Target, a DUF2147 domain-containing protein from Nonlabens: MKKFLLLLIAIPFLSLTTINDRDQFIGKWIDEKEKGFIEFDKEGYVMLGSLDDPYGGKDFVINGKRVSMTYQIFEETTPIQLDIILTEFESGKQKKMLCIAQFISDDKMRLQMDVTGNRPTEFNEEKQVYFNREL

Starting minibinder: MSREERERLIKQVIGSKFILVFFIFVVQFVFEDVDDEEKRRGRDGDRRARILRIIDELPEAYDNGFDKEEFKYLLEEFLEEFFEDFEEAF

Computed backbone of the complex, before any changes:
Amino acid sequence: MKKFLLLLIAIPFLSLTTINDRDQFIGKWIDEKEKGFIEFDKEGYVMLGSLDDPYGGKDFVINGKRVSMTYQIFEETTPIQLDIILTEFESGKQKKMLCIAQFISDDKMRLQMDVTGNRPTEFNEEKQVYFNREL
Amino acid sequence: MSREERERLIKQVIGSKFILVFFIFVVQFVFEDVDDEEKRRGRDGDRRARILRIIDELPEAYDNGFDKEEFKYLLEEFLEEFFEDFEEAF
């Protein structure tokens, strides 16, 4: 009995210490150089595009099919691994974009996305994109 | 889609590395389930086969270094052959 009670107390403290990295992604991020945005919500959905033409989120349409776009964070690596995931509701068809991320500060980050199927292991100046948090 | 609308979309996509990469990702998602043999057999004279060949070229052109003129050319060919199938995505 006492051993199980101690485990319950420890679990909340451990969970609290790991939430900060995911919370740091939450919000809207602007690439002011090329006028793009990416927005991460607390429910695990992501939107992105130009300011006038957003795509993604919980429920939108691609090629006549209903889809969602979600994100997943793997914090234990350097750089941080980020997956952007499209899922078709009816079929369950899913595709992942394999990304890396780095926070320069609480309000500035860089992302590098991949479309070749190989997650980047380091940043490349020709492929990386810098984002500033929208206040 | 009018020529003017295609030109505006192309300008938007090649004007932002972020939007360009997302565009390629959506194209891959839509065409992921196409049989590899169908891609190879349909190279000549078939509109769908030309579109599928261009899809394989987009990620490779991006990975070998971003060249706005090369991407503009590939994107123009893709939209000319394919845009009506893709209109709701973009």

All structures and binding effects described here were computed, not measured.

## Step 1: F22M+Q28F

F22M+Q28F was predicted to make the binder less sticky toward the target than the template, initially the starting design. In helix 2, F22 had packed against target L48, Y55 and M69. M22 kept L48 but turned to I84, M97 and M113 as the pose shifted. F28 lost the glutamine's hydrogen bond to the backbone of target V115 and found no steady partner. Either mutation could have been responsible.

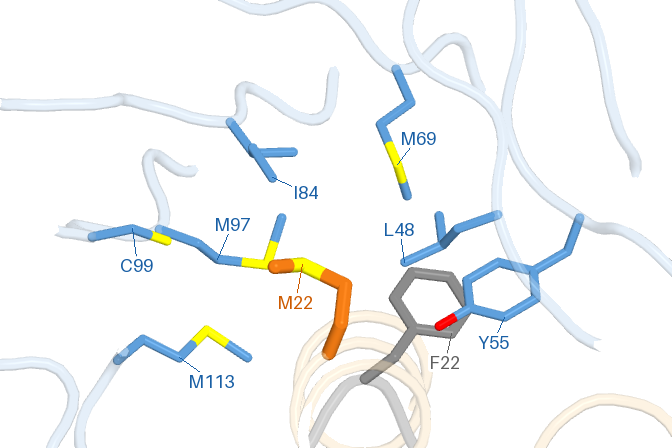
F22M near target L48, Y55 and M97, with the old side chain gray, the new one orange and target residues blue. These views use one predicted model apiece and draw its polar contacts as dashes; the text follows the consensus of the predictions, so the two can differ.

## Step 2: F86I

F86I appeared to leave predicted binding unchanged. Neither side chain at this helix 5 position touched the target steadily, which probably explained the tolerance. The template stayed.

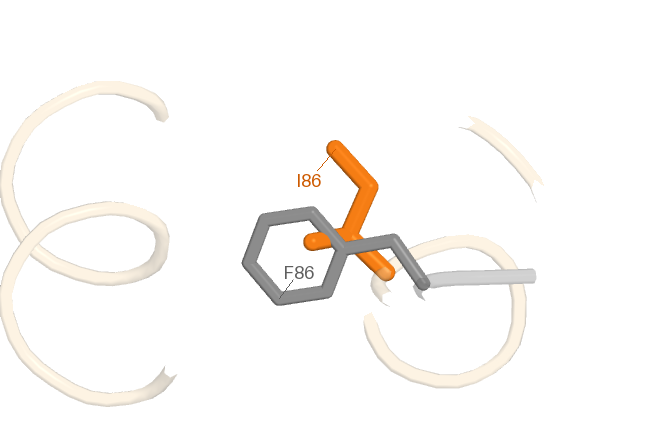
F86I, with no target residue close enough to draw.

## Step 3: K17P+F25E+V26G

The predicted affinity of K17P+F25E+V26G trailed the template's by far, and no reliable pose emerged. F25 had lain against target L86, K95, K96 and M97, and V26 against target I62. Glutamate brought charge to a largely greasy patch, while proline and glycine could have destabilized helix 2. Their effects could not be separated.

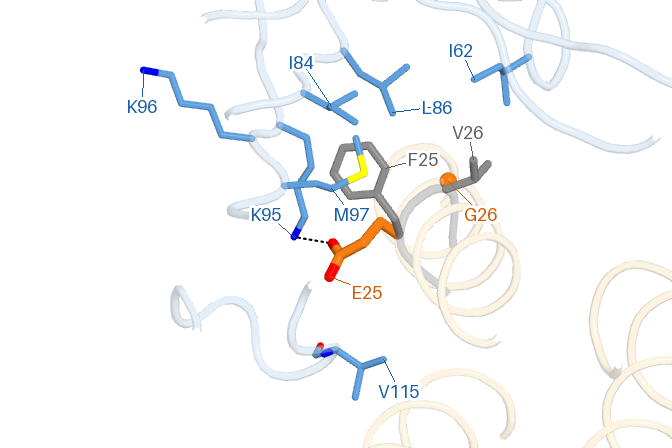
F25E+V26G near target I62, L86 and M97.

## Step 4: G45Q

Against the template, G45Q was computed to be about equivalent and was not kept. This loop position had no steady target contact before or after.

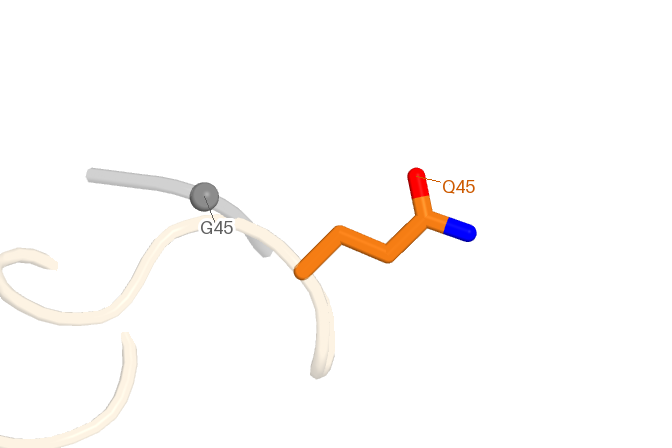
G45Q, with no target residue within drawing range.

## Step 5: K17Y+Q28E+E88L

With K17Y+Q28E+E88L, the modelled association deteriorated. Y17 packed on target K127 but gave up the backbone hydrogen bond to target E34. L88 lost target V61. E28 still touched target K95 but lost the bond to V115, plausibly because a carboxylate cannot donate a hydrogen bond as an amide does.

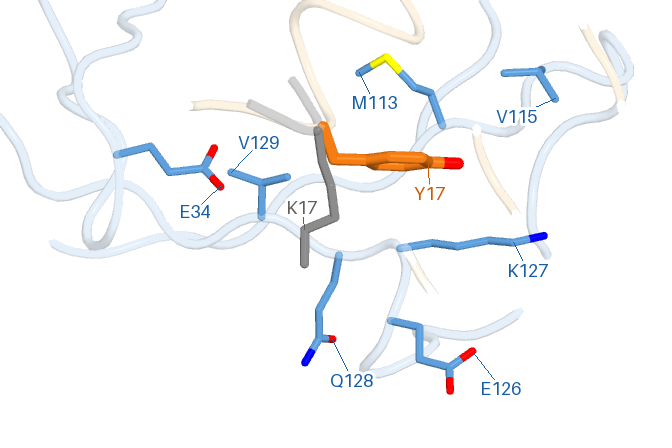
K17Y near target E34, E126 and K127.

## Step 6: F22T+E32V

F22T+E32V left the binder's predicted stickiness about the same, so the template stood. T22 still packed on target L48 and hydrogen-bonded to Y55, perhaps offsetting the loss of the ring. V32, in a loop, only grazed target K93, which E32 had packed against.

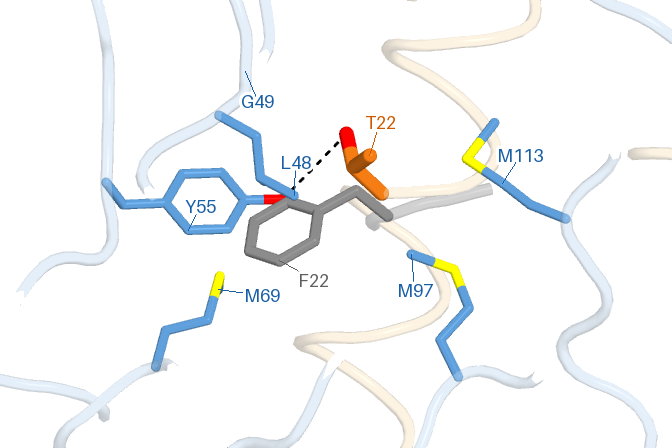
F22T near target L48, Y55 and M69.

## Step 7: S2N+K17R+V21A

S2N+K17R+V21A appeared to improve predicted binding and became the template. R17 lost the backbone bond to target E34, but hydrogen-bonded to the backbone of E126 and packed on K127, a role suited to arginine's long reach and multiple donors. A21 kept valine's contact with target M113, and position 2 remained uninvolved. No single mutation could be credited.

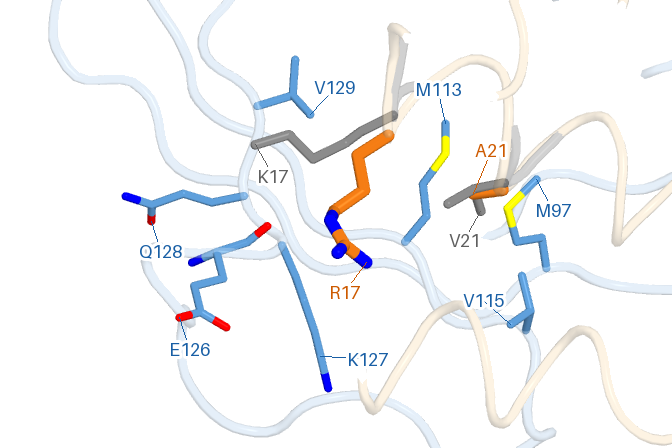
K17R+V21A near target M113, E126 and K127.

## Step 8: F25H

The predicted affinity of F25H roughly equalled that of the template, which was retained. H25 gave up target I84, L86 and K96, kept K95 and M97, and added M113 and a hydrogen bond to the D114 backbone. The polar ring seemed to trade nonpolar packing for hydrogen bonding about evenly.

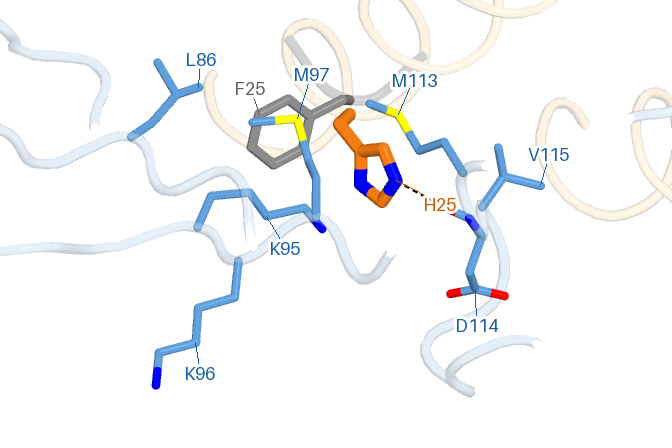
F25H near target L86, M97 and D114.

## Step 9: Q28D

Compared with the template, Q28D was predicted to bind far worse. D28 still packed on target K95, but the hydrogen bond to the V115 backbone vanished, as did the links from binder R8 and Q12 to target D53. Aspartate is shorter than glutamine and lacks its donor, so this lone mutation suggested that the amide mattered.

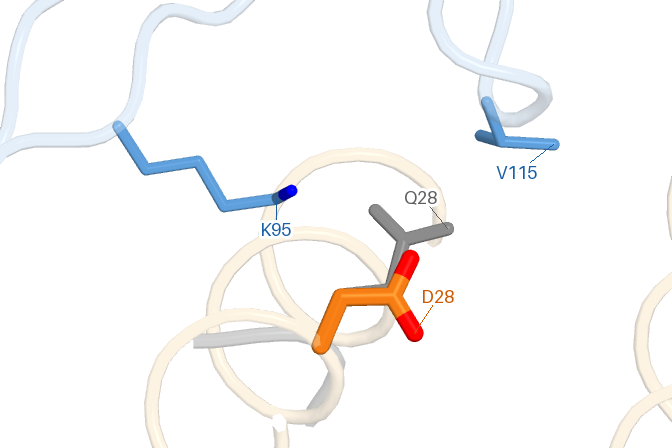
Q28D near target K95 and V115.

## Step 10: S16I

With S16I, the modelled association improved, and the variant became the template. In the loop before helix 2, serine had only brushed target D31. Isoleucine packed on target E34, G36 and S50, and binder R17 regained the backbone bond to E34. The larger, branched side chain probably covered surface that serine had left open.

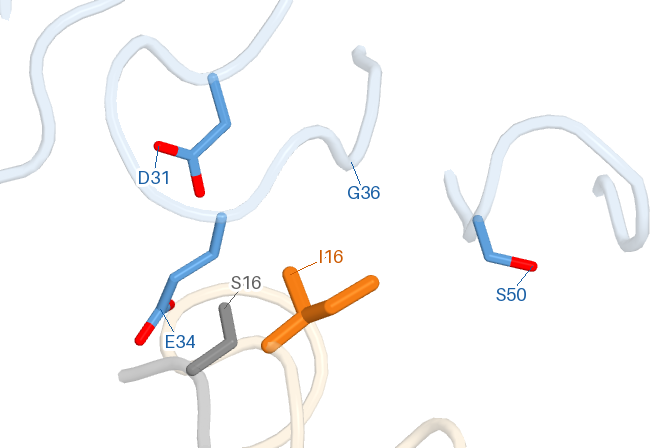
S16I near target D31, E34, G36 and S50.

## Step 11: F18L

F18L made the binder neither more nor less sticky in the prediction and was set aside. Leucine kept target F37, M113 and F131, and exchanged G36 and V129 for L48. This hydrophobic pocket evidently did not require an aromatic ring.

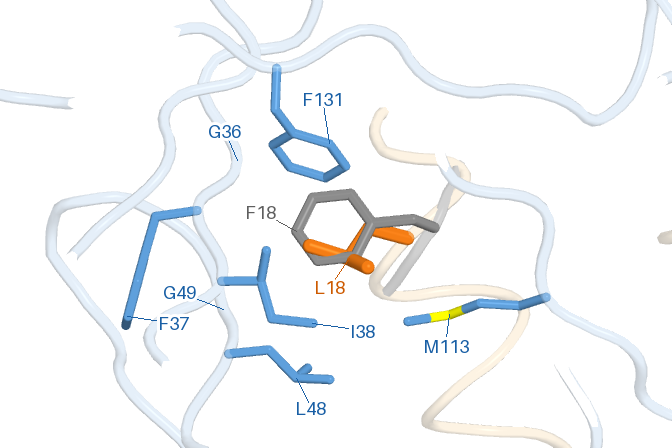
F18L among target F37, L48, M113 and F131.

## Step 12: I14A+E38R

I14A+E38R appeared to impair predicted binding severely. Neither position, in helices 1 and 3 respectively, touched the target steadily before or after, so contacts offered no explanation. Lost bulk or reversed charge may have disturbed the binder's own fold.

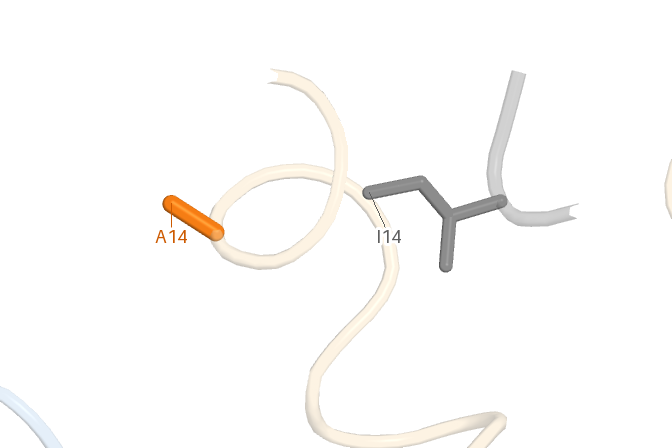
I14A, with the old binder laid onto the new pose and no target residue near enough to draw.

## Step 13: F18L+P59A

The predicted affinity of F18L+P59A fell short of the template's. L18 made the same contacts as in step 11, where it was neutral, so suspicion fell on P59A in helix 4. Alanine still touched target V115, but proline's rigid ring may have held that region in better shape.

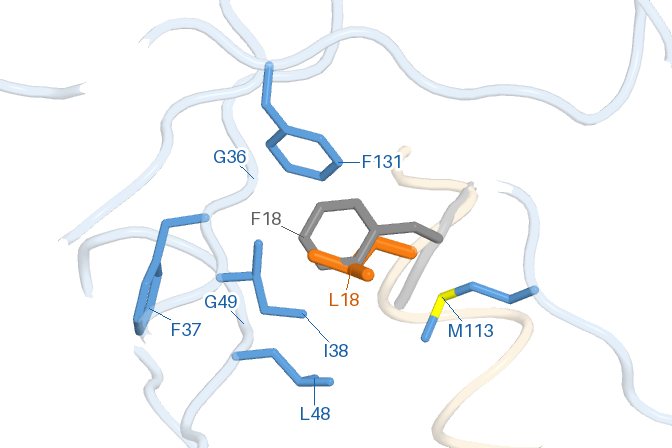
F18L beside target F37, L48 and M113.

## Step 14: Q12L+F86Y

Relative to the template, Q12L+F86Y was computed to be worse. In helix 1, L12 still packed on target S50 and Y55 but could not make glutamine's hydrogen bond to the S50 backbone. F86 had by now settled against target Y55 and I62, whereas Y86 merely skimmed N63. Either loss could have counted.

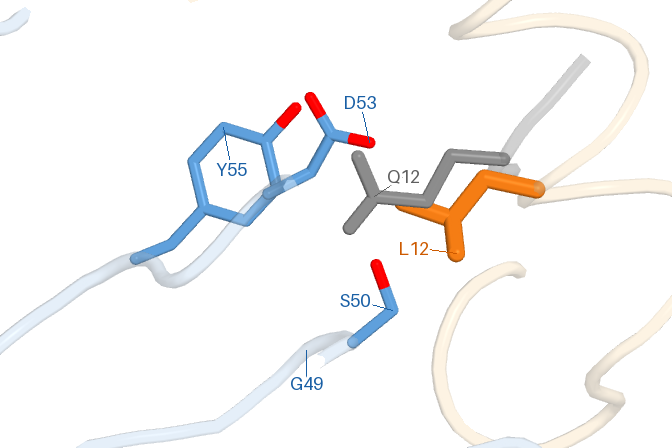
Q12L near target S50, D53 and Y55.

## Step 15: P59A+G65A+K68R

With P59A+G65A+K68R, the modelled association deteriorated sharply. Yet A59 kept target V115, A65 gained packing on target E126, and R68 formed a salt bridge with target E34. These contacts did not explain the result. Replacing both a proline and a loop glycine may have strained the binder's backbone.

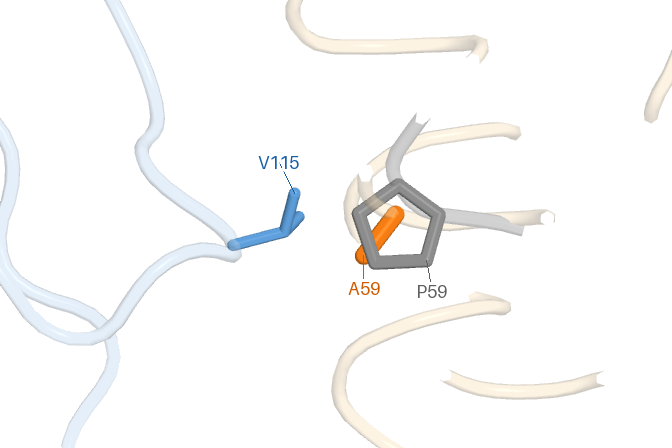
P59A beside target V115.

## Step 16: Q28F+Y62D

Q28F+Y62D was predicted to make the binder far less sticky, and its placement on the target was uncertain. It removed both the amide that had bonded to the backbone of target V115 and the helix 4 ring that had packed on target V115 and K127. Weakening two supports at one site was a plausible cause.

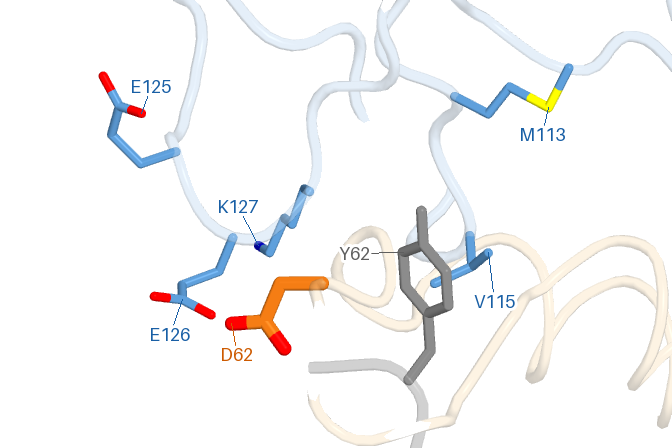
Y62D laid onto the template's pose, near target M113, V115 and K127.

## Step 17: E5Q+F18L

E5Q+F18L appeared to improve predicted binding and was kept. L18 again packed on target F37, L48, M113 and F131. Since F18L alone had been neutral, the gain pointed to E5Q or to the pairing. Position 5, in helix 1, had no steady target contact either way, so the contacts left the benefit unexplained.

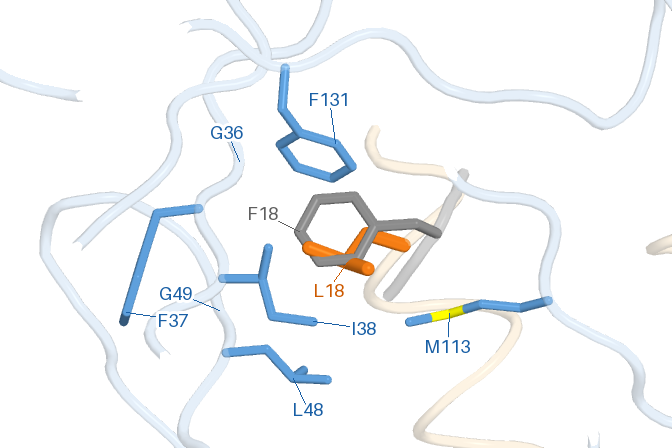
F18L against target F37, L48, M113 and F131.

## What the predictions favored

The best design carried S2N+E5Q+S16I+K17R+F18L+V21A. It had a confidently modelled interface and was predicted to bind far better than the starting design.

Final sequence: MNREQRERLIKQVIGIRLILAFFIFVVQFVFEDVDDEEKRRGRDGDRRARILRIIDELPEAYDNGFDKEEFKYLLEEFLEEFFEDFEEAF

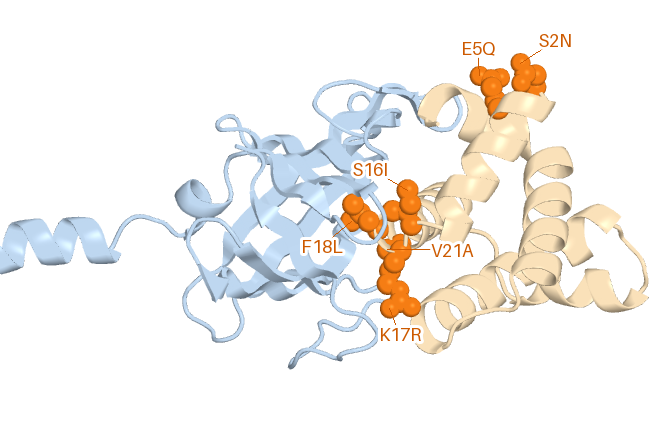
The final complex, with the target pale blue, the binder pale orange and side chains that differ from the start as orange spheres.

The predictions favored a largely hydrophobic helix 2 laid across the target's strands. Binder position 18 took leucine or phenylalanine against target F37, M113 and F131, and a small alanine sufficed at 21. Binder F22, F25 and F29 covered target L48, Y55, M97, L86 and I62, although histidine at 25 was tolerated, as was threonine at 22 alongside E32V. In the preceding loop, isoleucine was preferred to serine at 16.

Around this core, the favored designs had hydrogen-bond donors: Q28 for the backbone of target V115, Q12 for target S50 and D53, and R17 for the backbone of target E126. Binder P59 and Y62 also packed on target V115.

The predictions argued most clearly against aspartate at binder position 28, and every variant that replaced Q28 or P59 fared worse. On evidence from combined mutations only, they also discouraged putting proline, glycine and acidic residues into helix 2, removing Q12 or Y62, and altering I14 and E38 together, even though neither steadily touched the target.